# Designing a minibinder against a GCN5-related N-acetyltransferase

The site on this GCN5-related N-acetyltransferase from Chthoniobacter flavus posed a problem of mixed chemistry. Aromatic rings, which favor burial against nonpolar groups, lay among hydroxyls and charged side chains, which need water or a polar partner. A 77-residue minibinder had to accommodate both.

Target sequence: MLTMRSAAEHEVPTLHRLGLSSFQNRDRFDWGWTEEYLQYLLSTSSGFLHVAEVAGEPQIVGLHCGVWNYPECREDQCRFYWLYIDSRFRRRGIGTQLIQYSLARAAERGKRSAIVGIWGSDEPARQVVEHLGFQQVETLNLMRLTLD

Starting binder: MLLAESDVDFEGSRVRIEVYDDGDRYARATTDDGRTVYVVPAVSPDNQDPDYVTVYVLLDERPGDPPRVKKYRIPAR

All structures here were computer models, and all binding effects were predicted from them, not measured. Each design added mutations to the best binder so far, called the parent.

## Design 1: V40A, V69G

With V40A and V69G, predicted affinity declined from the parent. The binder's V40 had packed against target Y40 and T44, and its V69 against target E36, Y37 and Y40. Shrinking both valines probably removed nonpolar cover from this helical surface, but the variant could not be placed reliably. The parent was kept.

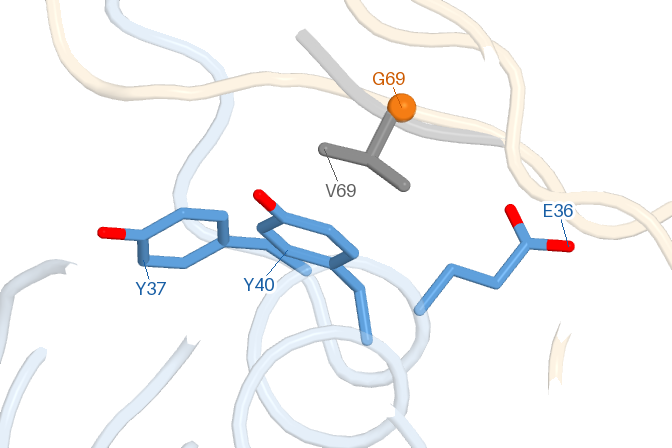
V69G, overlaid on the parent's pose near target E36, Y37 and Y40, with the old side chain gray, the new orange and target residues blue. Dashes in these pictures mark polar contacts in a single prediction; the text goes by what most predictions agree on, which may be fewer bonds.

## Design 2: V43T, K70R

When V43T and K70R were introduced, predicted binding improved. In a binder loop, T43 kept the valine's backbone hydrogen bond to target S43 but lost its packing on target T44. On strand 6, arginine formed a salt bridge with target E36, which lysine had only grazed. Either mutation could have helped, and this design became the parent.

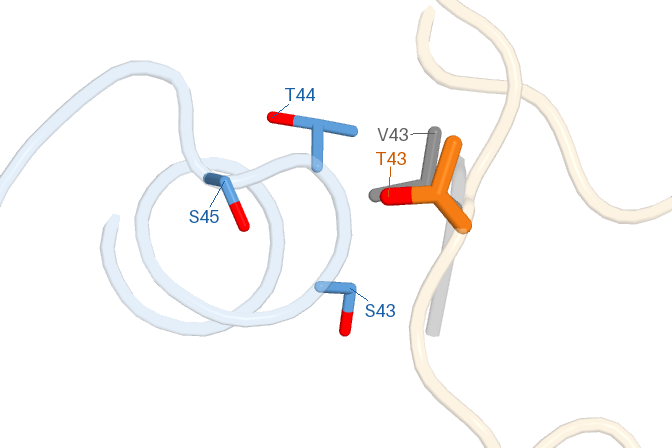
V43T beside target S43, T44 and S45.

## Design 3: S44A, R62L, P63D, P66V

S44A, R62L, P63D and P66V together worsened predicted affinity sharply. The binder's S44 had hydrogen-bonded to target E9, while its R62 and P63 had rested on target W31 and L140. Binder P66 had nestled against target G32, Y37, Y81 and W82. Losing a hydroxyl and two loop-stiffening prolines may have been costly, though no dependable pose emerged. The parent stayed.

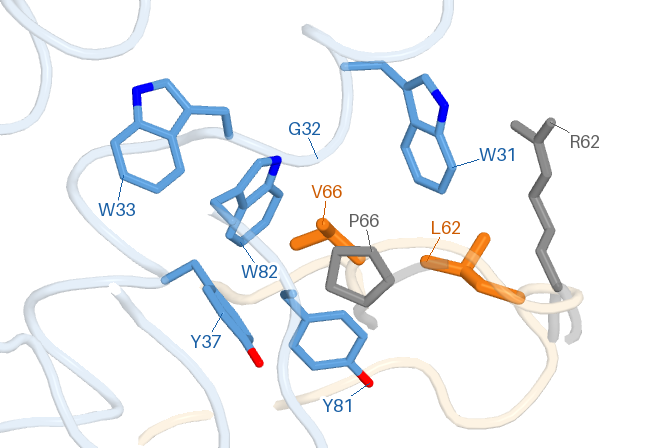
P66V and R62L, overlaid on the parent's pose near target W31, Y37, Y81 and W82.

## Design 4: V40A, Y56E, P63H, R70M

With V40A, Y56E, P63H and R70M, predicted binding deteriorated greatly. Binder Y56, on strand 5, had covered target Q39, Y40, S43 and T44. Glutamate offered a charge in place of that ring, alanine shortened binder V40, and methionine could not renew the salt bridge to target E36. Any of these might have hurt; the pose was unresolved, and the parent remained.

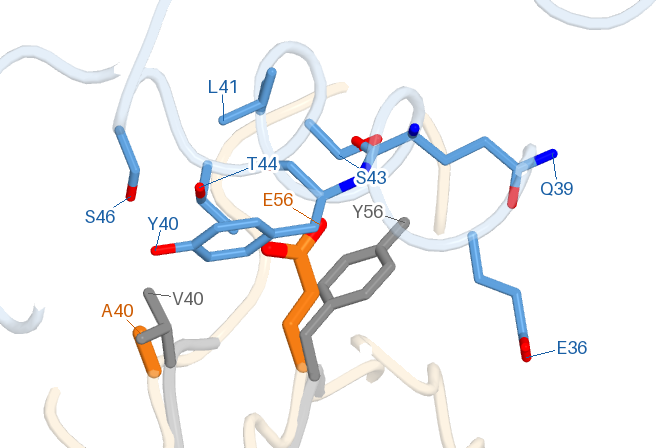
Y56E and V40A, overlaid on the parent's pose near target Q39, Y40, S43 and T44.

## Design 5: P41R, L58F, R62K, P63E

The combination P41R, L58F, R62K and P63E greatly decreased predicted affinity. Binder L58 had fitted against target Y40 and P71, where phenylalanine may have been too bulky. The other mutations altered a glancing contact with target T44 and packing on target W31 and L140. Without a trustworthy pose, the cause stayed open. None was retained.

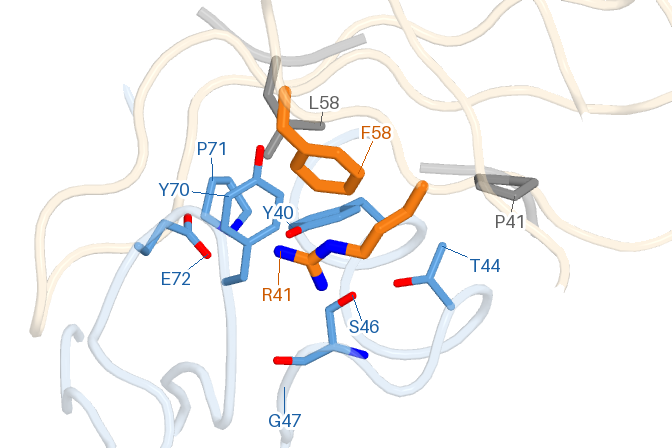
L58F and P41R, overlaid on the parent's pose near target Y40, T44 and P71.

## Design 6: Y56R

For Y56R, the prediction was a steep decline from the parent. The binder's tyrosine had lain across the target helix and hydrogen-bonded to target S43, whereas the arginine variant had no convincing placement. This lone mutation suggested that a flexible, charged side chain was a poor substitute for the ring. Tyrosine stayed.

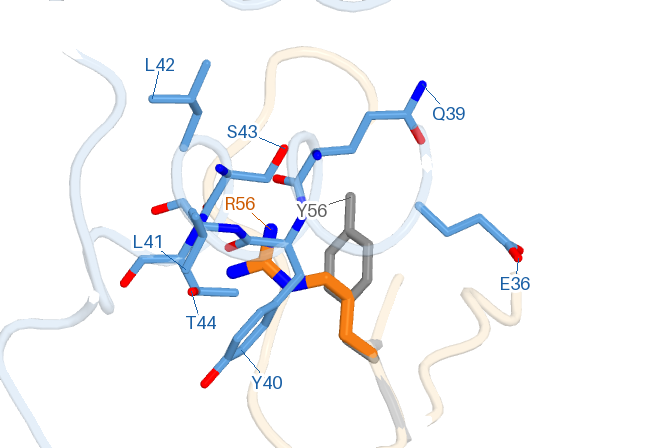
Y56R, overlaid on the parent's pose near target Q39, Y40, S43 and T44.

## Design 7: S44H

When S44H was introduced, predicted binding declined. Histidine still touched target S43 but lost the serine's backbone hydrogen bond to it, along with the hydrogen bond to target E9. The larger ring probably could not reproduce the geometry of a small hydroxyl in this binder loop. Serine was kept.

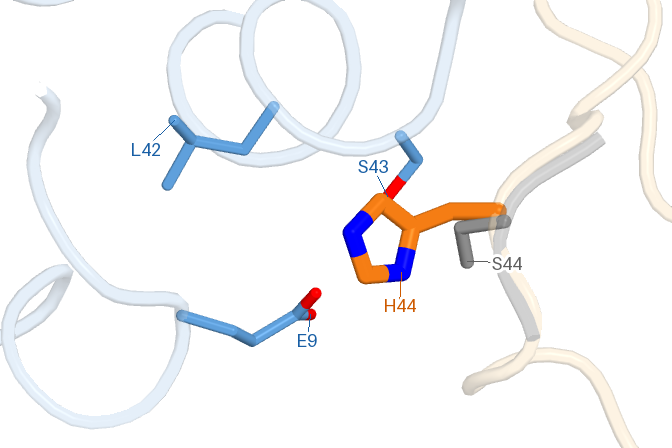
S44H beside target E9, L42 and S43.

## Design 8: D46M, D60M, R62N, R70H

D46M, D60M, R62N and R70H left predicted affinity about the same. In the binder, M46 removed a negative charge near target E9, and M60 gained packing on target Y70 and P71. However, binder N62 no longer held target W31, and binder H70 made a hydrogen bond to target E36 in place of the salt bridge. Gains and losses may have cancelled, and the parent stood.

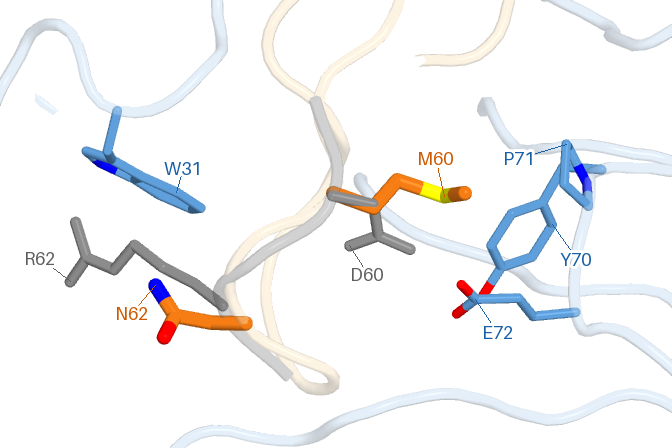
D60M and R62N near target W31, Y70, P71 and E72.

## Design 9: D60Y

With D60Y, predicted binding improved greatly. The binder's aspartate had only brushed target P71, but tyrosine packed against both Y70 and P71 in that target loop. Binder R62 and G64 also gained backbone hydrogen bonds to target Y70, although R62 came near the like-charged target R28. A broad ring plausibly suited this surface better than a carboxylate, which is costly to strip of water. This became the parent.

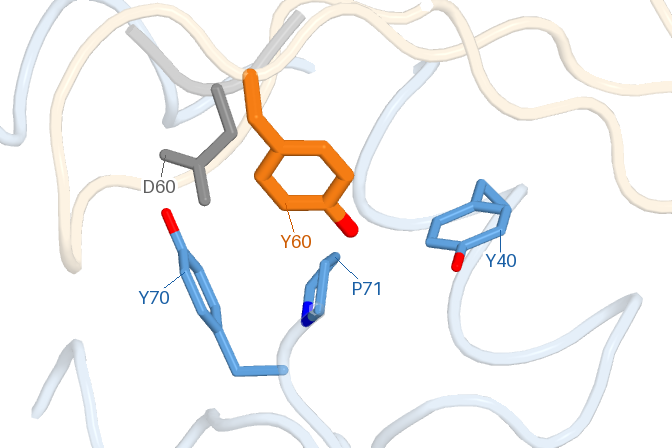
D60Y beside target Y40, Y70 and P71.

## Design 10: Y38E, D46A, Y56F, K71F

Together, Y38E, D46A, Y56F and K71F greatly decreased predicted affinity. On binder strand 4, glutamate lost the tyrosine's packing on target P71. Binder F71 touched target E36 without the earlier backbone hydrogen bond. Binder F56 kept its packing but could not hydrogen-bond to target S43, and binder A46 removed a charge near target E9. No single loss could be blamed, and the parent was kept.

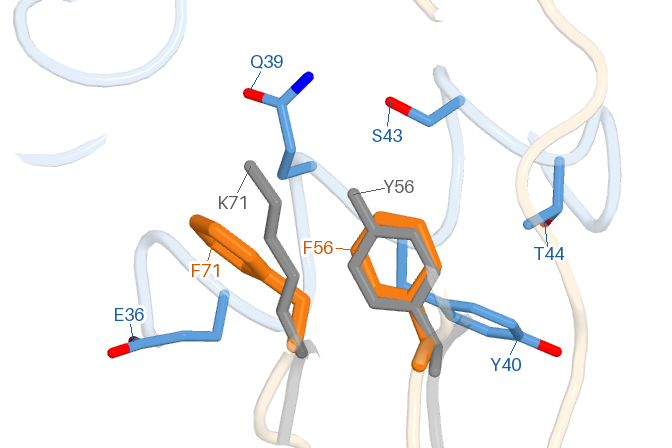
Y56F and K71F near target E36, Q39, Y40, S43 and T44.

## Design 11: Y56F, R68H

For Y56F and R68H, predicted affinity hardly departed from the parent. Binder F56 covered the same target residues as tyrosine without the hydrogen bond to target S43, suggesting that the ring mattered more than its hydroxyl. Binder H68 packed on target W31 as arginine had. The parent was unchanged.

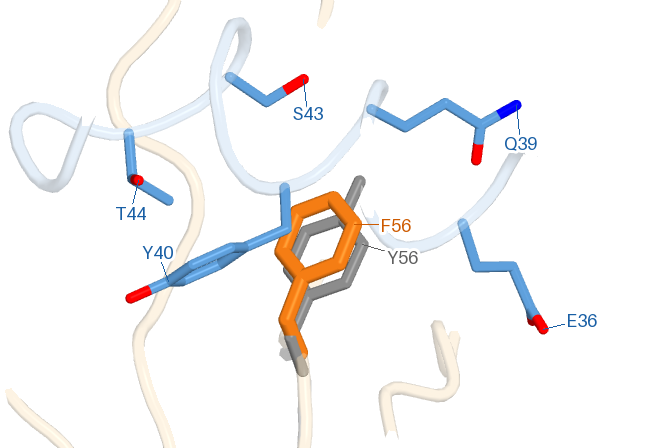
Y56F against target Q39, Y40, S43 and T44.

## Design 12: A42S, R68H

When A42S and R68H were introduced, predicted binding held roughly steady. Serine, like alanine, only skimmed target S43 and T44, though neighboring binder T43 gained a hydrogen bond to the target S43 backbone. Histidine again rested on target W31, so that contact apparently did not require arginine. Neither mutation was carried forward.

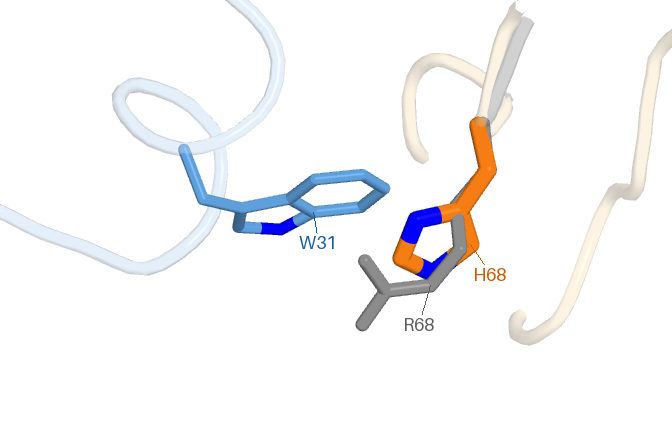
R68H beside target W31.

## Design 13: T43A, R70K

T43A with R70K worsened predicted affinity. Binder A43 preserved the backbone hydrogen bond to target S43, and residue 70 of the binder only grazed target E36 before and after. The visible loss was at binder S44, which let go of target E9 and S43. Threonine may have helped position its neighbor, although the two mutations were not separated. The parent stayed.

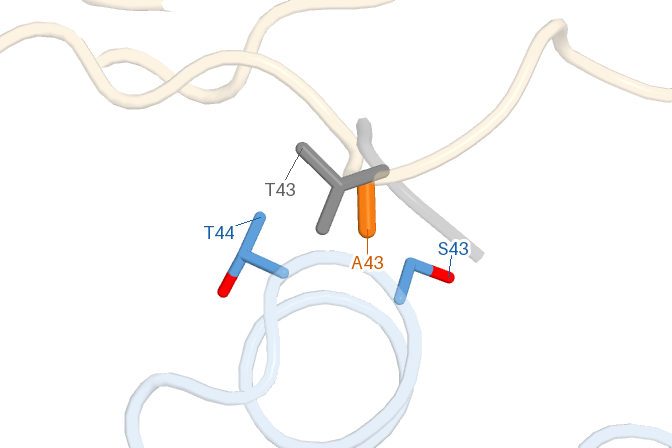
T43A beside target S43 and T44.

## Design 14: L58F, D65L, R68N, V69H

With L58F, D65L, R68N and V69H, predicted binding deteriorated sharply. Binder D65 had formed a salt bridge with target R28, which leucine could not replace. The binder's L58, R68 and V69 had packed on target Y40, W31 and Y37, respectively. So much reshaping may have spoiled the fit, but the model gave no secure pose. The parent remained.

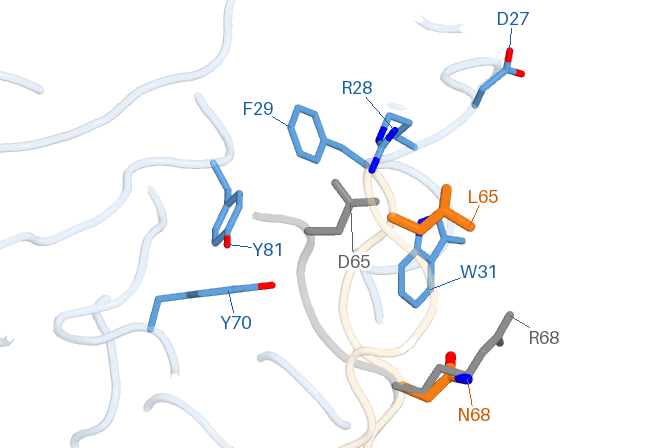
D65L and R68N, overlaid on the parent's pose near target R28, F29, W31 and Y70.

## Design 15: V40L, L58V, P66H, R68K

The set V40L, L58V, P66H and R68K greatly decreased predicted affinity. Binder L40 and V58 still met target Y40. Binder H66 spread onto target W31, G32 and W33 and hydrogen-bonded to target Y37, but left target F29. Binder K68 lost hold of target W31, and binder S44 lost its backbone hydrogen bond to target S43. Wider contact need not mean better fit; perhaps the loop needed proline's rigidity. The parent was kept.

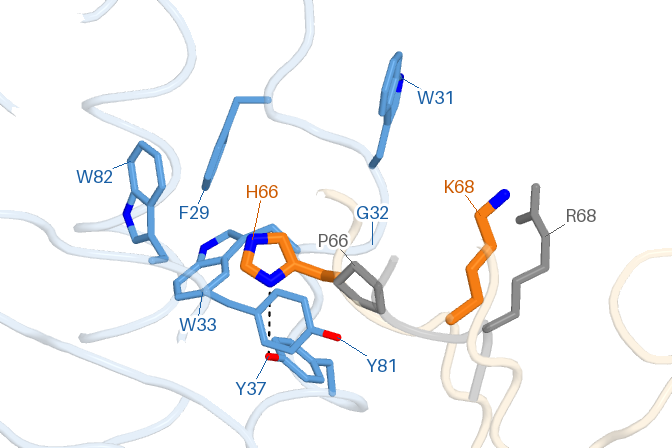
P66H and R68K near target F29, W31, Y37, Y81 and W82.

## Design 16: Y38Q

For Y38Q, the prediction was a large decline from the parent. Glutamine scarcely reached target P71, against which the binder's tyrosine had packed, and binder Y60, R62 and G64 lost contacts with target Y70. Aromatic faces pair well with proline rings, so lost packing was a plausible cause, consistent with the earlier design containing Y38E. Tyrosine stayed.

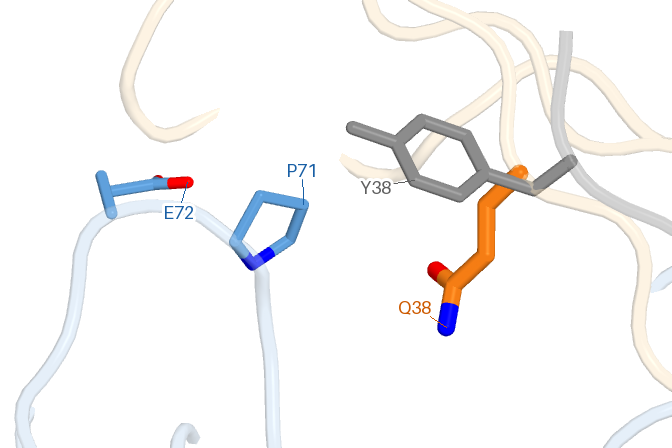
Y38Q beside target P71 and E72.

## Design 17: D65Y, R68P

When D65Y and R68P were introduced, predicted binding fell steeply. Binder Y65 kept the backbone hydrogen bond to target Y70 and packed on target W31, but gave up the salt bridge to target R28. Binder P68 made no lasting contact, and proline, lacking a backbone NH, may also have disturbed strand 6. The parent stood.

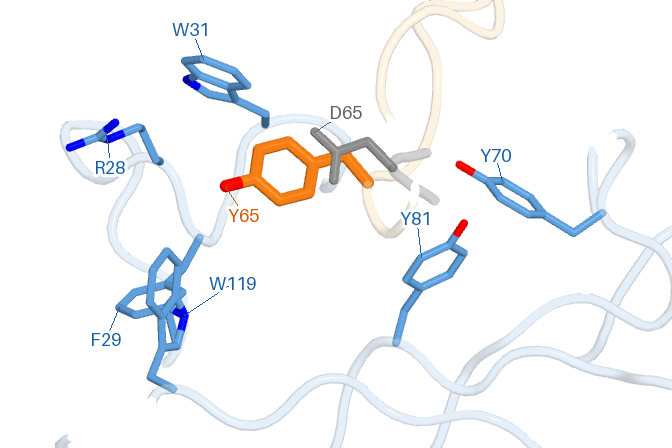
D65Y near target R28, F29, W31 and Y70.

## Design 18: D46A, Y56F, L59R, R68H

D46A, Y56F, L59R and R68H improved predicted affinity. Alanine removed the binder's negative charge near target E9, and adjacent binder N47 gained hydrogen bonds to target E9 and S43. Binder F56 and H68 preserved their packing, while position 59 of the binder had no stable target contact before or after. Binder P63 gained packing on target E72, though several contacts with target Y70 disappeared.

Y56F and R68H had been neutral as a pair, so relief of repulsion was an attractive explanation, but an indirect effect of L59R could not be excluded. This became the parent.

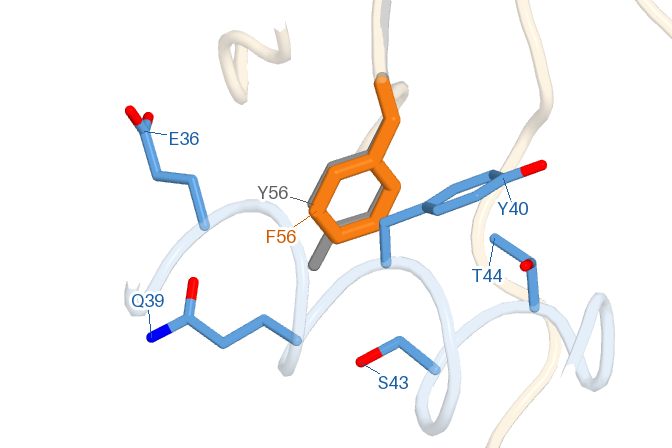
Y56F against target Q39, Y40, S43 and T44.

## Design 19: F56W, Y60H, G64A, P66D

With F56W, Y60H, G64A and P66D, predicted binding deteriorated greatly. Binder F56 had covered the target helix, and binder Y60 had packed on target P71. The binder's G64 had made backbone hydrogen bonds to target R79 and Y81, and its P66 had rested on target Y81 and W82. Resized rings, altered loop geometry or a charge among aromatics could each have hurt, but no reliable pose was found. The parent was kept.

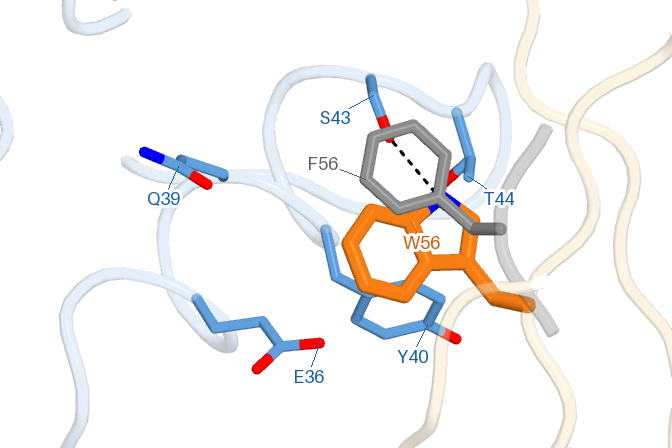
F56W, overlaid on the parent's pose near target Q39, Y40, S43 and T44.

## What this target wants from a binder

Design 18 was the best overall, with a confidently modelled interface and far better predicted binding than the start. It carried V43T, D46A, Y56F, L59R, D60Y, R68H and K70R.

Final binder: MLLAESDVDFEGSRVRIEVYDDGDRYARATTDDGRTVYVVPATSPANQDPDYVTVFVLRYERPGDPPHVRKYRIPAR

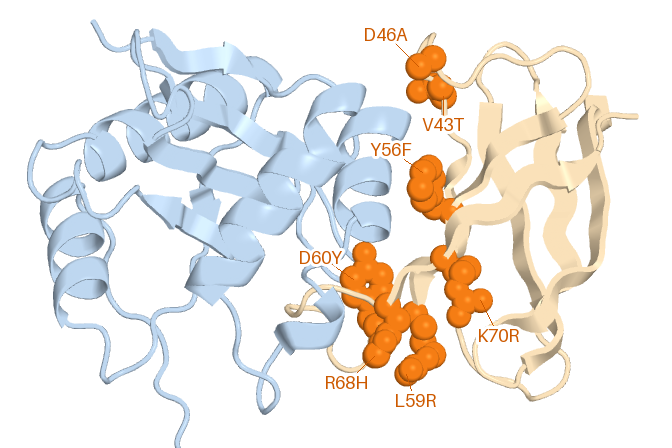
The final complex, with the target pale blue, the binder pale orange and side chains that differ from the start as orange spheres.

The predictions favored aromatic rings at three binder positions: tyrosine at 38 and 60 against target P71, and phenylalanine or tyrosine at 56 across target Q39, Y40, S43 and T44. Single mutations supported each of these positions. The binder's aliphatic V40, L58 and V69 completed the cover of that target helix, though they were only ever changed alongside other residues.

Near target E9 and S43, the predictions favored small polar binder residues, S44 and N47, with T43 beside them and possibly no negative charge at 46. Toward the target's aromatic cluster, the best design kept binder G64 for backbone hydrogen bonds and P66 for packing on target Y81 and W82. Histidine or arginine at binder position 68 served against target W31.

The clearest things to avoid, by these predictions, were replacing the binder's rings at 38 or 56 with flexible polar or charged side chains, leaving aspartate at 60, and putting a bulky residue such as histidine at 44. Designs that replaced P66 also fared poorly, though always with other mutations present.